User: Here is a bacterial dehydrogenase, the target: MRDAVETIVGAFGGLDVAIADVGINGVWAPIDDLKPAKWDETVAVNLRGTYLTLHLAVPYLKKAGEGVIIVVSSINGTRTFTTPGATAYSATKAAQLAMVQQLALELGKAGIRVNAICPGAIETNIDENTEQRGADESGIPVKWPEGDIPVSHGEPGTVDEVADAILFLASSKARHITGVPLWIDGGQGLLR

And here is the starting minibinder: EPQYRSLETRKKRVVVIANGDDDDDDDDDDDDDDDNRKRRRKFFKVQMKLMEKILKAFKEFFR

How does it sit?

Model: The binder's second strand, around Arg13 to Ile17, pairs backbone to backbone with the target's Asp16 to Asp21. Its helix lays Leu50, Ile54 and Phe58 against a hydrophobic surface including target Ile19, Ala163 and Ile166, while its acidic loop reaches target Lys35 and Lys38. All structures and effects here are computed, not measured by experiment.

User: Rank the first step against the start: lysine in place of Ala18, aspartate in place of Asn19 and glutamate in place of Asp31.

Model: The start is predicted to bind more strongly and remains the running best. Position 19 trades one hydrogen bond to target Gly23 for another, Lys18 only grazes the target, and Glu31 loses the salt bridge to target Lys35. No single cause stands out.

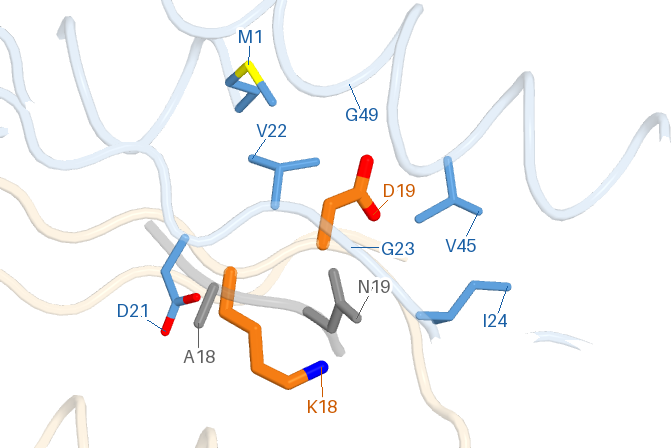
Aspartate at 19 and lysine at 18 near target Asp21, Val22 and Gly23, with old side chains gray, new ones orange and target residues blue. In every panel, a dashed line is a polar contact in that particular model; the text counts only contacts that most of the models share.

User: What are valine in place of Phe43, phenylalanine in place of Lys49 and methionine in place of Phe58 likely to do?

Model: They are predicted to diminish binding greatly. The variant cannot be placed reliably, so its contacts are unknown. It gives up two aromatic rings: Phe43, against target Gly23 to Asn25, and Phe58, among target Val17, Ile19, Ile166, Leu167 and Ala170.

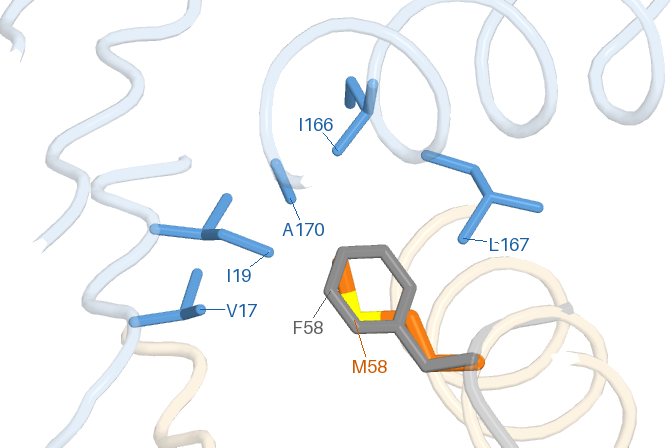
Methionine in place of Phe58, with target Val17, Ile19 and Ile166.

User: Would glutamate in place of Asp31, phenylalanine in place of Asp32 and tyrosine in place of Phe58 be a step backward?

Model: Yes, predicted binding worsens sharply, and no dependable pose emerges. Tyrosine adds a hydroxyl where Phe58 has hydrophobic neighbors, which may be costly, though the loop substitutions could also matter.

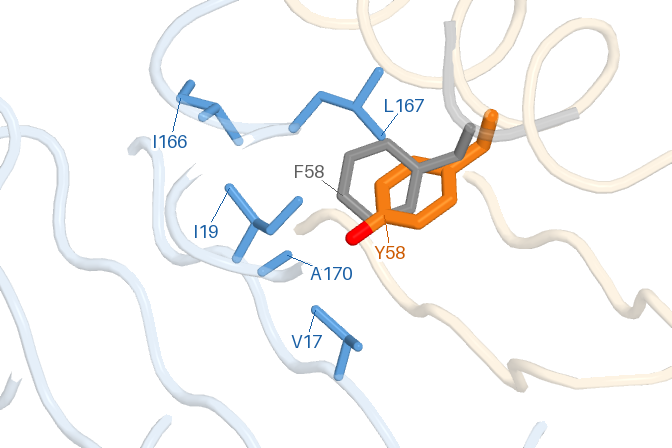
Tyrosine in place of Phe58, with target Ile166, Leu167 and Ala170.

User: True or false: phenylalanine in place of Glu8, asparagine in place of Lys12, isoleucine in place of Arg40 and leucine in place of Ile54 would boost affinity.

Model: False; predicted affinity falls steeply. The original residues touch target Phe12, Asp16, Gly26 and the hydrophobic surface, respectively. With the variant's placement uncertain, the contacts cannot explain the drop.

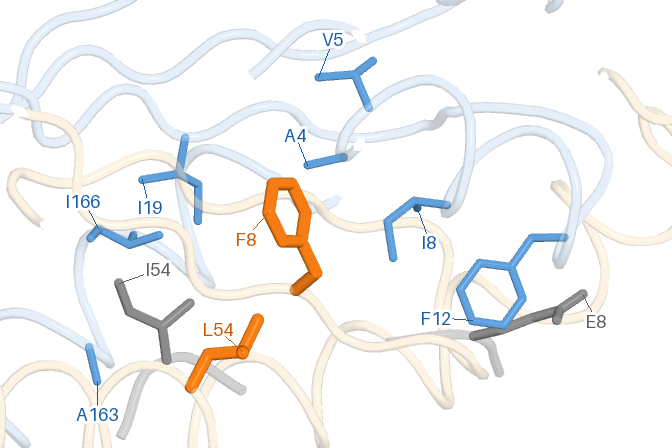
Leucine at 54 and phenylalanine at 8, with target Phe12, Ile19 and Ile166.

User: How do leucine in place of Pro2, isoleucine in place of Asn19, asparagine in place of Arg40 and leucine in place of Phe43 rank?

Model: The variant is predicted to be stronger and becomes the running best. Ile19 nestles against target Met1, Val22 and Gly49 and bonds through its backbone to target Asp21 and Gly23, extending the strand pairing as a beta-branched residue plausibly would. Asn40 hydrogen-bonds to the backbone of target Asn25 and Gly26. Leu2 still meets target Met1, and Leu43 keeps only target Ile24. The credit cannot be divided.

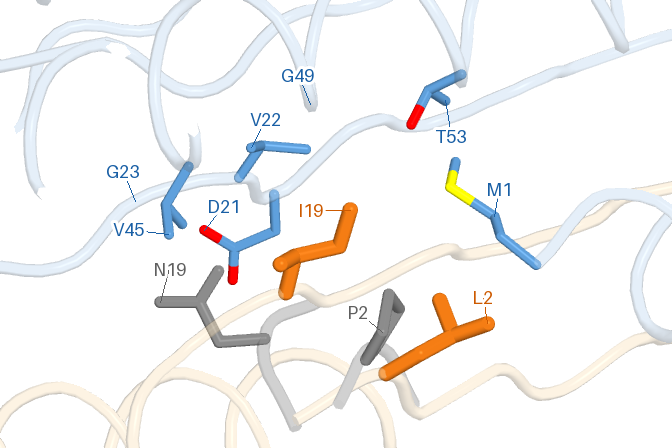
Isoleucine at 19 and leucine at 2, with target Met1, Val22 and Gly49.

User: What is the likely effect of lysine in place of Leu7, asparagine in place of Ile19, phenylalanine in place of Arg39 and leucine in place of Lys49?

Model: Binding is predicted to be much weaker, with no trustworthy pose. The binder gives up the hydrophobic Ile19, along with Arg39, which lies against target Asn25 and Trp28. The start docks with Asn19, so that reversal alone seems an insufficient explanation.

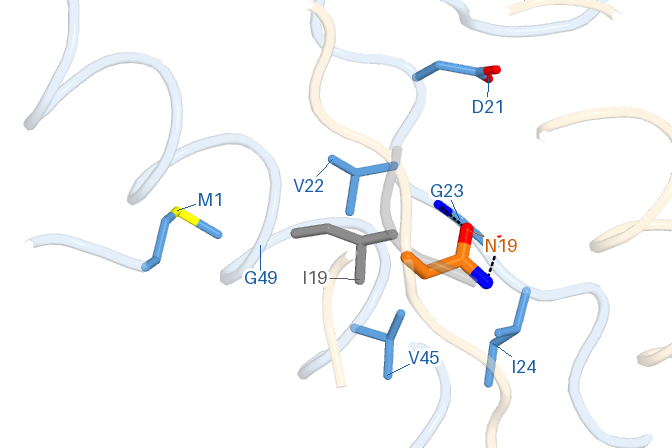
Asparagine in place of Ile19, with target Met1, Val22 and Gly23.

User: Would lysine in place of Leu7, leucine in place of Ala18 and tyrosine in place of Ile54 be a setback?

Model: Yes, a large predicted one, leaving the pose unresolved. Leu7 and Ala18 hardly reach the target, whereas Ile54 fits against target Ile19, Ala163 and Ile166, where tyrosine may be too bulky.

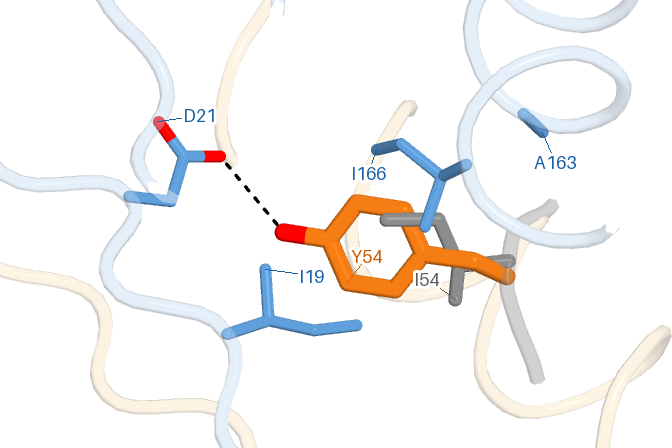
Tyrosine in place of Ile54, with target Ile19, Ala163 and Ile166.

User: True or false: methionine in place of Leu7, glutamate in place of Arg39 and arginine in place of Gln47 would raise affinity.

Model: False; computed affinity drops a long way. Arg47 gains a salt bridge to target Asp21 but approaches the like charge of target Lys93. Glu39 loses arginine's hydrogen bond with target Asn25 and its contact with target Trp28. Met7 stays peripheral.

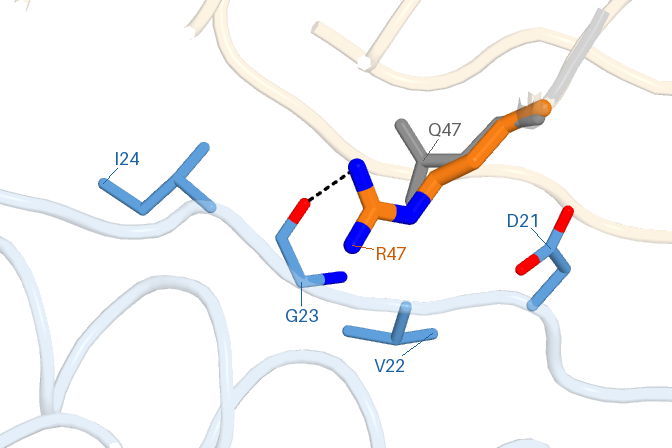
Arginine in place of Gln47, with target Asp21 and Gly23.

User: Rank leucine in place of Glu8, glutamine in place of Lys12, glutamine in place of Lys42 and asparagine in place of Leu50.

Model: The running best is predicted to bind far more strongly, and the variant's position is unclear. Leu50 lies against target Val159, Val162 and Ala163, which offer a polar amide little, making asparagine one plausible culprit.

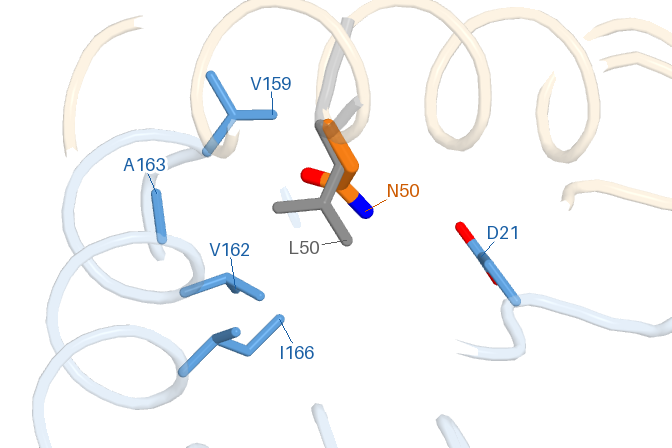
Asparagine in place of Leu50, with target Val159, Val162 and Ala163.

User: What should leucine in place of Asp29, tyrosine in place of Asn36 and isoleucine in place of Lys53 do?

Model: They are expected to diminish binding. Leu29 loses the salt bridge to target Lys38, Tyr36 the hydrogen bond to target Trp28, and Ile53 the salt bridge to target Asp160. New contacts with target Gly26 and Ala163 apparently do not compensate.

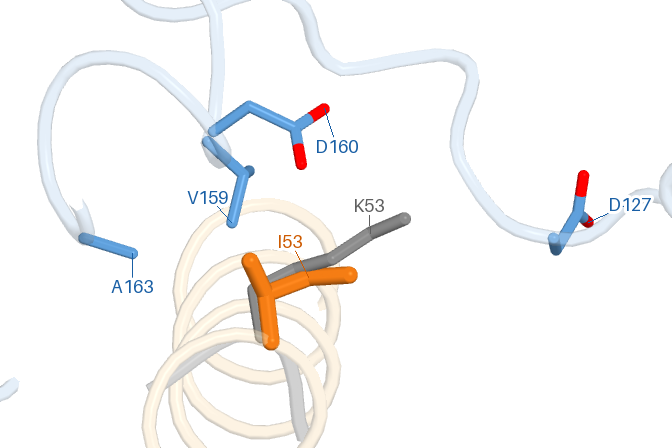
Isoleucine in place of Lys53, with target Val159, Asp160 and Ala163.

User: Would glutamine in place of Arg39, arginine in place of Asn40 and methionine in place of Ile54 be a step backward?

Model: Yes, modelled binding worsens greatly. Met54 keeps isoleucine's neighbors, but positions 39 and 40 lose their hydrogen bonds to target Asn25 and Gly26, and binder Asn36 lets go of target Val27 and Trp28. That loosened grip on the target loop may explain it.

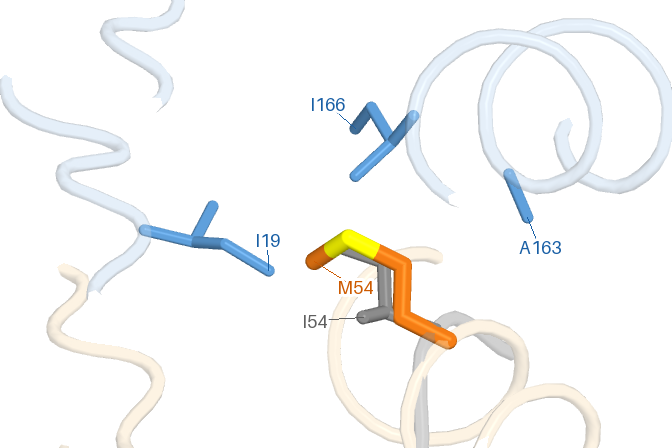
Methionine in place of Ile54, with target Ile19, Ala163 and Ile166.

User: True or false: methionine in place of Leu2, glutamate in place of Asp21 and methionine in place of Asp31 would boost affinity.

Model: False; predicted affinity stays about level, and the running best stands. Met2 and Glu21 keep their contacts with target Met1 and Ile24, though Glu21 nears target Glu41. Met31 abandons the salt bridge to target Lys35, suggesting that pairing is dispensable.

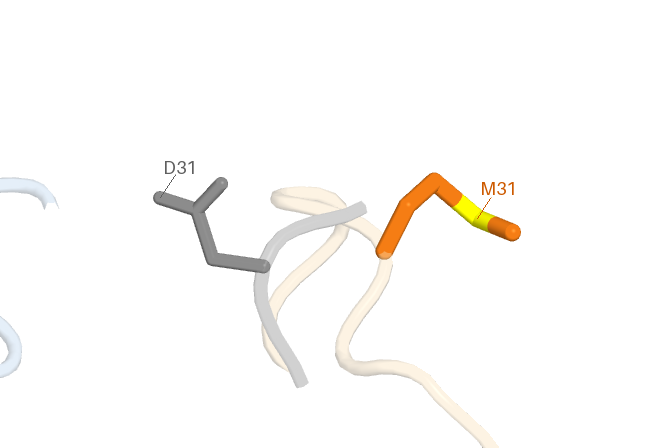
Methionine in place of Asp31, with the old binder laid onto the new pose and no target residue close enough to draw.

User: Rank arginine in place of Tyr4, glutamate in place of Ile54 and tryptophan in place of Phe58.

Model: The running best is predicted to be far stronger; the variant has no credible placement. Tyr4, beside target Ala4 and Ile8, and Ile54 both exchange hydrophobic contact for charge, while tryptophan may crowd Phe58's site.

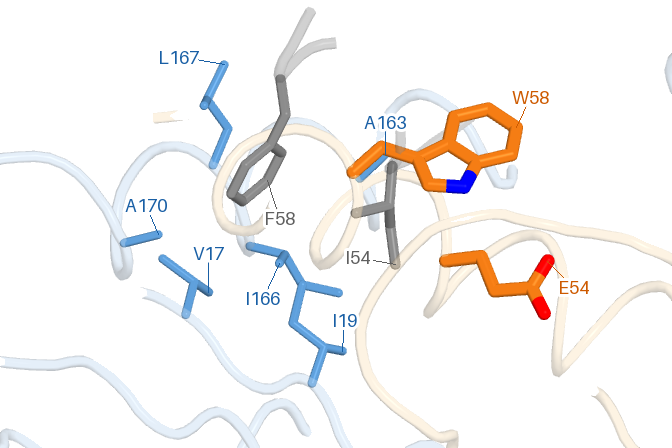
Tryptophan at 58 and glutamate at 54, laid onto the earlier design's pose, with target Ile19, Ile166 and Leu167.

User: What are glutamate in place of Asp26, glycine in place of Leu43, aspartate in place of Gln47 and arginine in place of Lys53 likely to do?

Model: They diminish predicted binding substantially. Gly43 loses target Ile24 and may destabilize the helix. Asp47 gives up hydrogen bonds to the backbone of target Asp21 and Gly23 and brings negative charge beside that aspartate. Arg53 preserves the salt bridge to target Asp160, and position 26 still lacks a lasting contact.

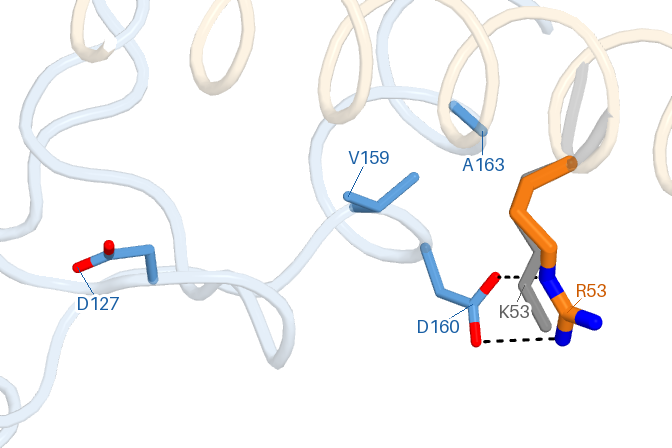
Arginine in place of Lys53, with target Val159 and Asp160.

User: Would valine in place of Gln3, leucine in place of Val15 and aspartate in place of Asn36 be a step backward?

Model: No, a predicted step forward, and the new running best. Binder Leu15 keeps the strand pairing while its longer side chain reaches target Val5 and Ile8 instead of target Leu15 and Ala18. That may be the gain, since Val3 has no persistent contact and Asp36 keeps asparagine's, but it is not tested alone.

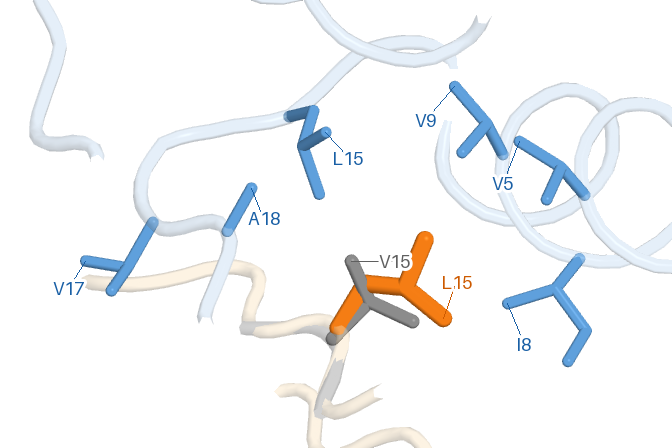
Leucine in place of Val15, with target Val5, Ile8 and Ala18.

User: True or false: valine in place of Tyr4, methionine in place of Asp32 and aspartate in place of Lys42 would boost affinity.

Model: True, predicted affinity goes up, and all three are kept. Met32 exchanges a salt bridge with target Lys38 for hydrophobic contact with target Val27. Val4 retains target Ile8, Asp42 still touches target Thr124, and binder Leu15 now meets target Leu15. These shifts do not single out a cause.

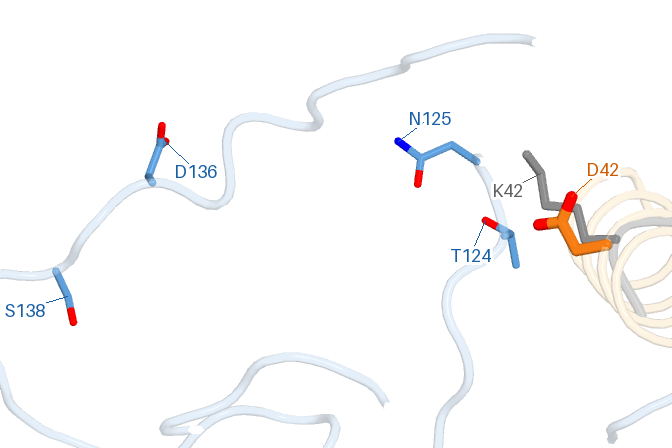
Aspartate in place of Lys42, with target Thr124, Asp136 and Ser138.

User: Which design is best overall?

Model: That variant, predicted to bind far better than the start, with a confidently modelled interface: ELVVRSLETRKKRVLVIAIGDDDDDDDDDDDMDDDDRKRNRDLFKVQMKLMEKILKAFKEFFR

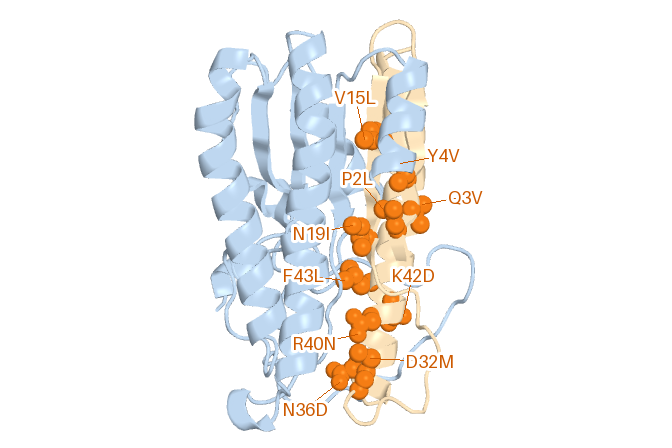
The final complex, target pale blue and binder pale orange, with side chains that differ from the start as orange spheres.

User: So what does this target want?

Model: The predictions favor a binder strand paired along target Asp16 to Gly23, with aliphatic leucine at 15 and isoleucine at 19. They favor a hydrophobic helix face of Leu50, Ile54 and Phe58, bordered by a positive residue at 53 for target Asp160. Around target Asp21 to Trp28, they favor the hydrogen bonds made by binder Asp36, Arg39, Asn40 and Gln47.

They disfavor polar or oversized residues on the hydrophobic face, charge at 47, and losing hold of that target loop. Every variant altering 39, 54 or 58 fares much worse, but substitutions always come in groups, so each position's role remains an inference.